The target is a GNAT family acetyltransferase from Staphylococcus.

Target sequence: MKVITIEDEIWLNEIAKIHEYLISENESNYQVTTTSISLRYEMLKARLKYSQDAIFVSEQNTTLEGFIWAHYEPQMSVVQIEVLYVKPEYRKQSIATHLKNTIEEWAISIGATVIESTVNIDNHSMIQLNNHLGYHTTHLKMTKNLKGKNE

Starting minibinder sequence: MVSESAVRDVSNLVDELIFWAEEAEKSPDFDREFARELLGRLLELLEAFMEENPDSGEASEEMQAEYDRVQDLLNRFSRSR

A model of the two together, with the target as the first chain:
Amino acid sequence: MKVITIEDEIWLNEIAKIHEYLISENESNYQVTTTSISLRYEMLKARLKYSQDAIFVSEQNTTLEGFIWAHYEPQMSVVQIEVLYVKPEYRKQSIATHLKNTIEEWAISIGATVIESTVNIDNHSMIQLNNHLGYHTTHLKMTKNLKGKNE
Amino acid sequence: MVSESAVRDVSNLVDELIFWAEEAEKSPDFDREFARELLGRLLELLEAFMEENPDSGEASEEMQAEYDRVQDLLNRFSRSR
């Protein structure tokens, strides 16, 4: 696992691009542009510089296999996993497990008492991985479409 | 319709960057040079975005307001050189 710093510009640019496309896959009307990728890159650098964030990369021969990014909220003593991503061609190789173990070690080292992960309810493989790693569901976000009440 | 969504998304990222620059200023180890360089790059990105989207109407006003906020913050950080 490689620790990412603000000087790892090639890695941060690739991570910024991946992050933007992940958002666009999960949010309708989110448009990825050259500008949004560049802003995401600057946000990552600012987070690493001024916030208590960590980014770890799993790589093979300078090729990105996956990454994990987390943020420490010191007032709550909580680490929030912001993104965990493994490229499709590298899945089923325990890379996600290794990335989560690494971020949990970091979370302990910085003084967190809790680590949190938000997982889409349809992401069964990640839910199962989290269960094996000792995560427990604490809350469910439930929604109701109110559009039909104005018929 | 796509340009309105893109403007909102850009504004949200700029707002986060402004937030971090302002929070960092409160720190005893504030790196003023890093912050000035960040804000300078933000101005360039906002200019490029506005040039690529010149006919946005209300979106153009929002981007100009973001630009003005970044410029004001950059001016503040530049005075203590």

All structures and effects on binding described here come from computational prediction, and none has been measured.

The variant E16->D, in the binder's first helix, is predicted to be beneficial. The glutamate lies against target M43 and forms a salt bridge with target R47. Aspartate, one methylene shorter, gives up the bridge and only grazes M43, so its own contacts do not explain the gain. Elsewhere, binder D9 gains a hydrogen bond to the backbone of target Q31 and binder V10 meets target T35, while binder L38 eases away from target E42. The helix may simply seat better with the shorter side chain. This variant becomes the working design.

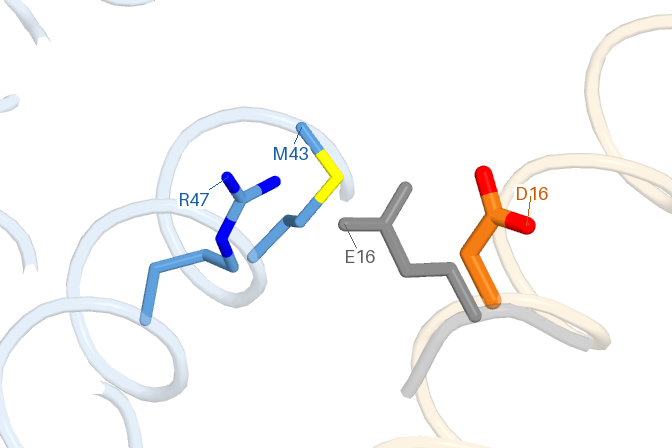
E16->D beside target M43 and R47, with the old side chain in gray, the new one in orange and target residues in blue. Only one of the repeated predictions is pictured each time, with dashes for its possible hydrogen bonds; the discussion ignores those that don't recur across predictions.

V10->L, in the same helix, is predicted to be deleterious. Valine rests against target T35 and L39, and leucine keeps these partners while also reaching target S36. However, binder D9 loses its hydrogen bond to the Q31 backbone, and binder L13 loses contact with S36. The larger side chain appears to find room at its neighbors' expense. V10 stays.

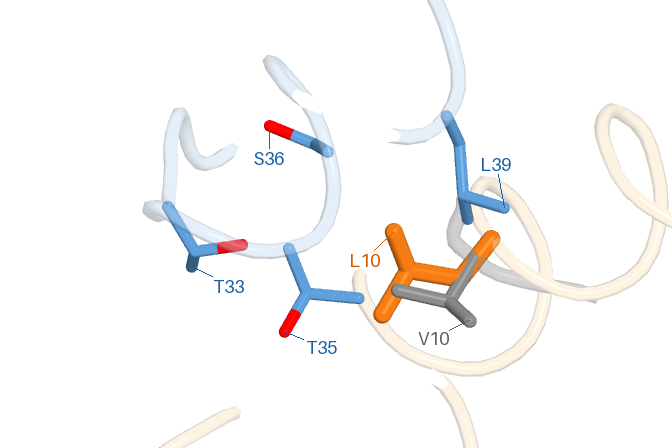
V10->L with target T33, T35, S36 and L39.

For L38->A, in the binder's second helix, the predicted effect is deleterious. The leucine only brushes target E42 and A46, and alanine retains just a faint touch on E42. Binder V10 also loses contact with target T35. Despite its light contacts, the leucine may fill space that helps position the helices, and the working design keeps it.

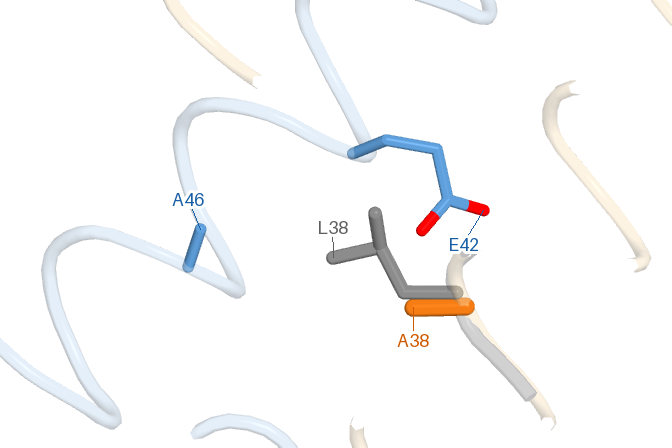
L38->A with target E42 and A46.

Near the binder's N terminus, S3->G is predicted to be deleterious. This loop serine forms a hydrogen bond with target Q31, whereas glycine hardly reaches that residue. Removing the hydroxyl and making the backbone more flexible probably loosens this end of the interface. S3 is retained.

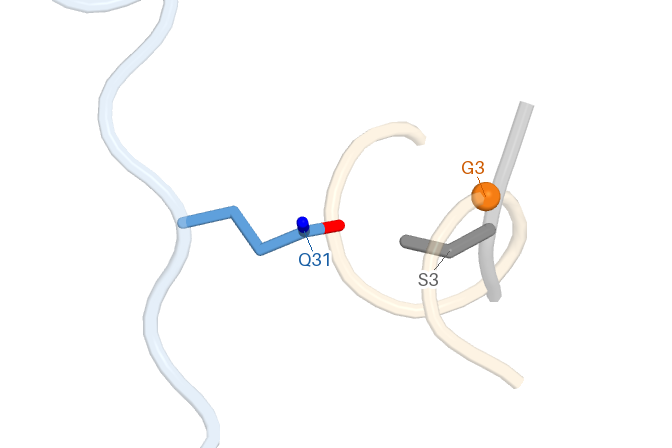
S3->G with target Q31.

The mutation L42->P, in the second helix, is predicted to be strongly deleterious. Leucine sits against target E42, and proline touches both E42 and target L39. Some contacts appear along the first helix, but binder D9 loses its bond to the Q31 backbone and binder F30 leaves target Y50. Proline lacks the amide hydrogen needed for helical hydrogen bonding, so strain in the helix is a likely cause. The mutation is discarded.

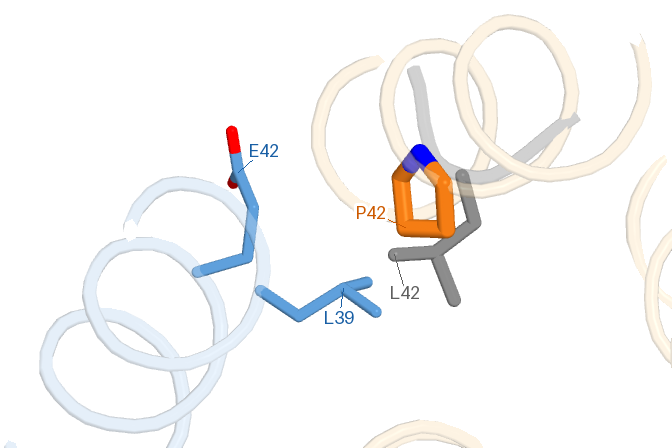
L42->P with target L39 and E42.

Farther along that helix, F49->Q is predicted to be strongly deleterious. The phenylalanine ring lies against target T35. With glutamine, the model cannot place the binder with confidence, so no new contacts can be described. The ring may provide a nonpolar surface that supports the interface, the binder's own fold, or both. F49 remains in the working design.

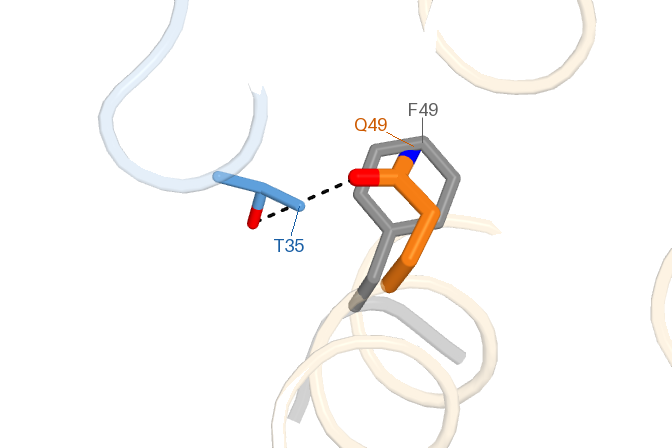
F49->Q with target T35.

D9->N, in the first helix, is predicted to be beneficial. Both side chains lie against target Y30 and hydrogen bond to the backbone of target Q31, so the contacts alone do not account for the difference. Asparagine has nearly the shape of aspartate but no charge, which may make it less costly to bury at the interface. N9 joins D16 in the working design.

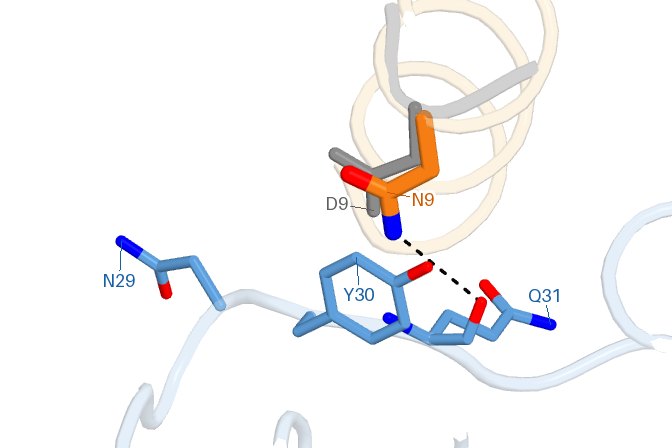
D9->N with target N29, Y30 and Q31.

The variant A6->R + N9->R, both in the first helix, is predicted to be deleterious. At position 6, arginine keeps the alanine's contact with target Q31 and adds a hydrogen bond. At position 9, arginine stays against target Y30 and reaches target I23 and E27, forming a salt bridge with the latter, but forfeits the bond to the Q31 backbone. Binder D16 gains a salt bridge with target R47, while binder S5, V10 and L13 lose their respective links to target N29, T35 and S36. The long side chains may shift the helix enough to outweigh the new charge pairs. Neither mutation can be blamed individually, and neither is kept.

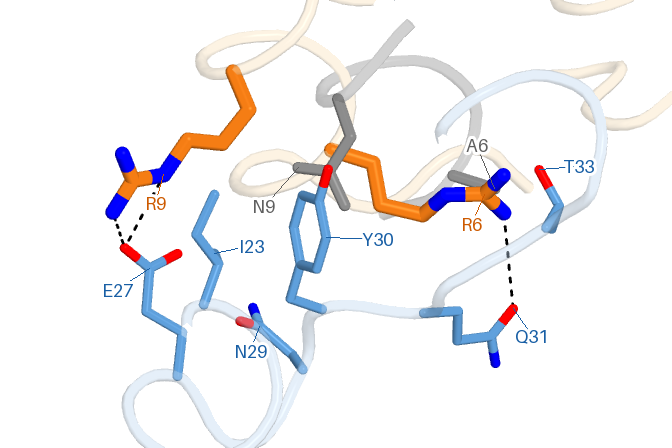
A6->R + N9->R with target I23, E27, N29, Y30, Q31 and T33.

With V10->Y, the prediction is a strongly deleterious effect. Tyrosine keeps the valine's contact with target L39, exchanges T35 for S36, and hydrogen bonds to target T33. Around it, binder S5 loses its bond to the backbone of target N29, binder L13 leaves S36, and binder V14 leaves L39. New contacts farther along, including binder W20 with target H71, suggest that the binder shifts to accommodate the ring. As with leucine, extra bulk seems to disturb the neighbors, and valine stays.

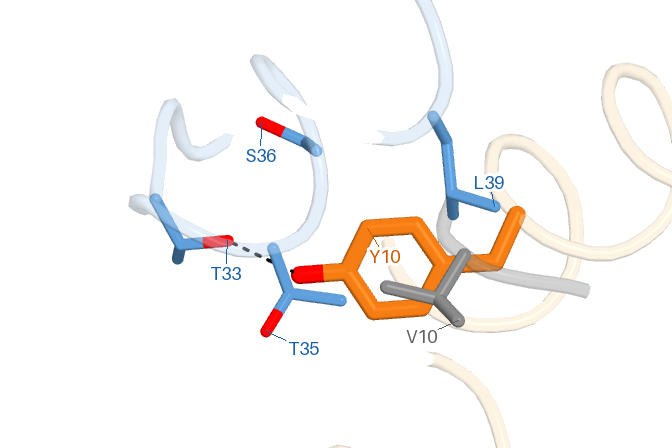
V10->Y with target T33, T35, S36 and L39.

V2->H + D31->W, which alters the N terminus and the loop between the first two helices, is predicted to be strongly deleterious. Position 2 remains peripheral, with valine skimming target Q31 and histidine skimming Q31 and T33. Binder D31 lies against target K49, forms a salt bridge with it, and makes a backbone hydrogen bond to target Y50. Tryptophan touches both residues but makes neither polar interaction, and binder W20 loses contact with target S51. Position 31 is the more plausible source of the penalty, although the pairing leaves this unproven. Both mutations are dropped.

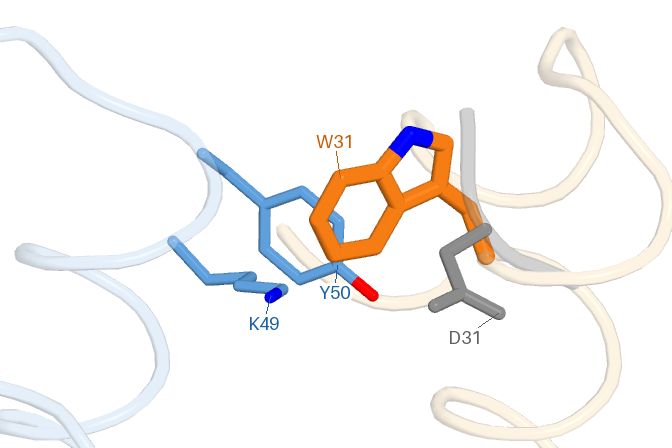
D31->W with target K49 and Y50.

On its own, D31->S is predicted to be deleterious. Serine preserves the backbone hydrogen bond to target Y50 but loses both the packing and the salt bridge with target K49. New contacts from binder W20 to target Y50 and from binder L38 to target E42 do not compensate. Since serine and tryptophan both remove the carboxylate, the results suggest that a negative charge facing K49 is valuable. The working design keeps D31.

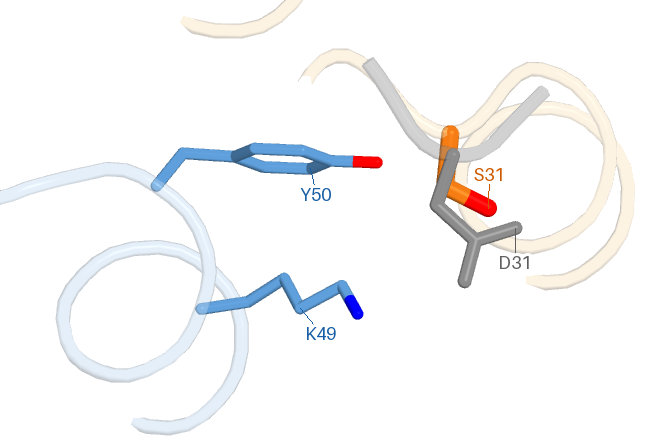
D31->S with target K49 and Y50.

N9->Y is predicted to have a strongly deleterious effect. The ring spreads across target I23, E27 and Y30 but lacks the asparagine's hydrogen bond to the Q31 backbone. Binder S5, V10 and L13 again lose their links to target N29, T35 and S36, as they do in the variant with arginine here. This recurring pattern suggests that a large residue at position 9 displaces the first helix. N9 is retained.

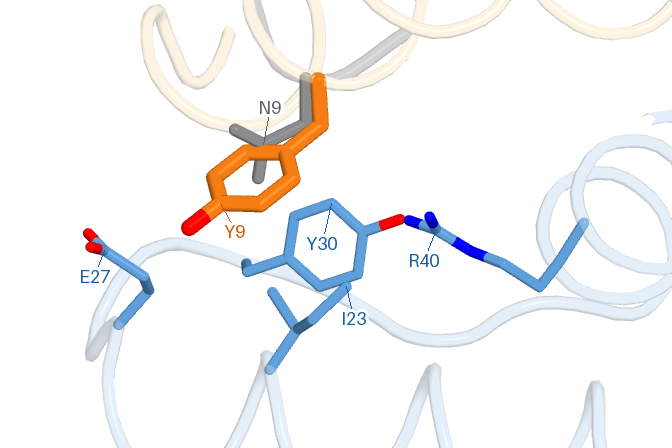
N9->Y with target I23, E27, Y30 and R40, with the old binder superimposed on the new pose.

The pair W20->Y + L42->V, one mutation in each of the first two helices, is predicted to be beneficial. Tryptophan lies against target R47 and S51, whereas tyrosine lies against M43 and R47 and adds a hydrogen bond to R47. At position 42, valine keeps the contact that leucine now makes with target L39 and gives up the one with target E42. Binder S5 gains a hydrogen bond to the backbone of target Q31, binder A35 gains a backbone hydrogen bond to target Y50, and binder L38 settles against target A46. The smaller side chains may permit a closer fit, though their contributions cannot be separated. Both enter the working design.

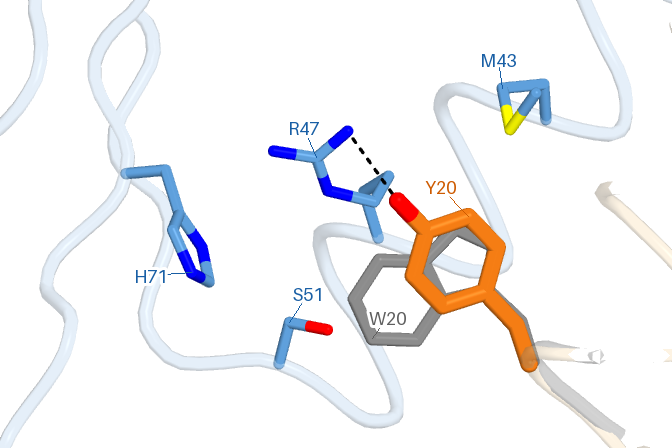
W20->Y with target M43, R47, S51 and H71.

In the binder's connecting loop, F30->Y is predicted to be deleterious. Phenylalanine rests against target Y50, but the substituted ring makes only marginal contact with it. The added hydroxyl finds no hydrogen bond partner on the target and may favor a less snug ring position. Binder F30 stays.

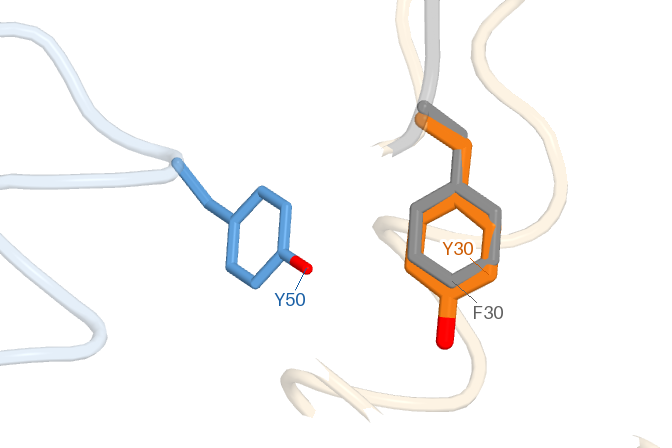
Binder F30->Y with target Y50.

L13->Q + Y20->L, both in the first helix, is predicted to be beneficial. Binder L13 lies against target S36, L39 and R40. Glutamine still fits against L39 and R40, and it adds hydrogen bonds to target E20 and R40 and to the backbone at S36 and R40. An amide can both donate and accept hydrogen bonds, which suits this polar patch. Binder N9 also gains hydrogen bonds to target E20 and Y30. At binder position 20, leucine gives up the tyrosine's M43 contact and R47 hydrogen bond, and nestles instead against target A46, R47 and Y50. Some contacts lapse, including the bond from binder S5 to the Q31 backbone. The new polar network is a plausible source of the gain, but neither mutation is tested alone. Both are carried forward.

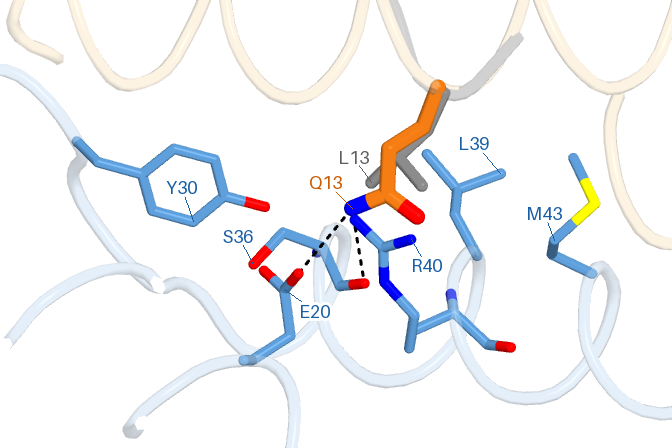
L13->Q with target E20, Y30, S36, L39, R40 and M43.

For R8->K + V10->F, also in the first helix, the predicted outcome is deleterious. Arginine just brushes target N29, and lysine makes no lasting contact with the target. Phenylalanine touches the same target residues as valine, T35 and L39. Binder S3 and S5 find new hydrogen bonds to the backbone of target N29 and to target E27, respectively, but binder S3 and A6 lose hold of target Q31, and binder N9 loses its bond to target E20. Crowding at position 10 would agree with the leucine and tyrosine variants, although the lysine may contribute. The working design is unchanged.

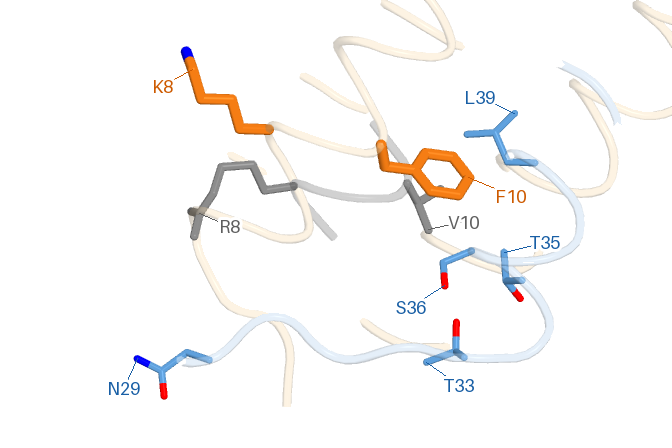
R8->K + V10->F with target N29, T33, T35, S36 and L39.

The best design overall carries D9->N + L13->Q + E16->D + W20->L + L42->V. Together these mutations are predicted to be strongly beneficial relative to the starting design, and the interface is modelled with confidence.

Final minibinder sequence: MVSESAVRNVSNQVDDLIFLAEEAEKSPDFDREFARELLGRVLELLEAFMEENPDSGEASEEMQAEYDRVQDLLNRFSRSR

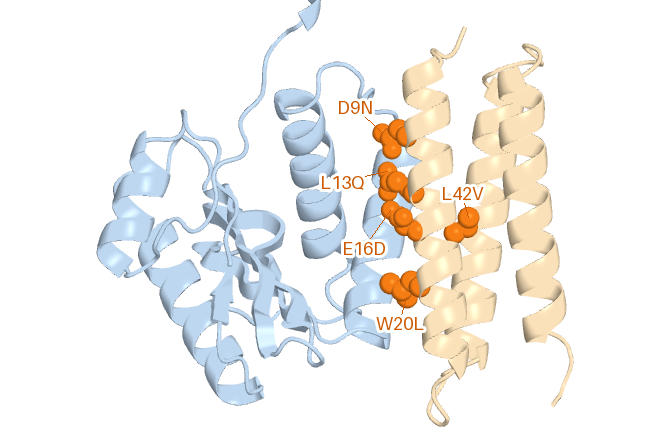
The final complex, with the target in pale blue, the binder in pale orange and the side chains that differ from the start as orange spheres.

Against this target, the predictions favor compact polar residues along the loop from target N29 to Q31 and the neighboring patch at target E20 and R40. Binder S3 supplies a hydrogen bond to Q31, and position 9 does best with a small neutral amide. Glutamine at binder position 13, introduced together with leucine at 20, extends the hydrogen bonding. At position 16, aspartate is preferred to glutamate even at the cost of a salt bridge.

The target surface around T35, L39 and M43 takes nonpolar side chains from binder V10, V14, L17, V42, L45 and F49. Among the residues tried, valine is favored at position 10 and phenylalanine at 49, and leucine is preferred to alanine at nearby position 38. Toward target K49 and Y50, the favored design presents binder L20, F30 and F34 for packing and the carboxylate of D31 for a salt bridge.

The predictions argue against bulky residues at binder positions 9 and 10, glycine at 3, proline at 42, a hydroxyl on the ring at 30, and loss of the charge at 31. A larger side chain often makes new contacts here while costing its neighbors theirs, so the predictions favor residues that fit without disturbing the surrounding interface.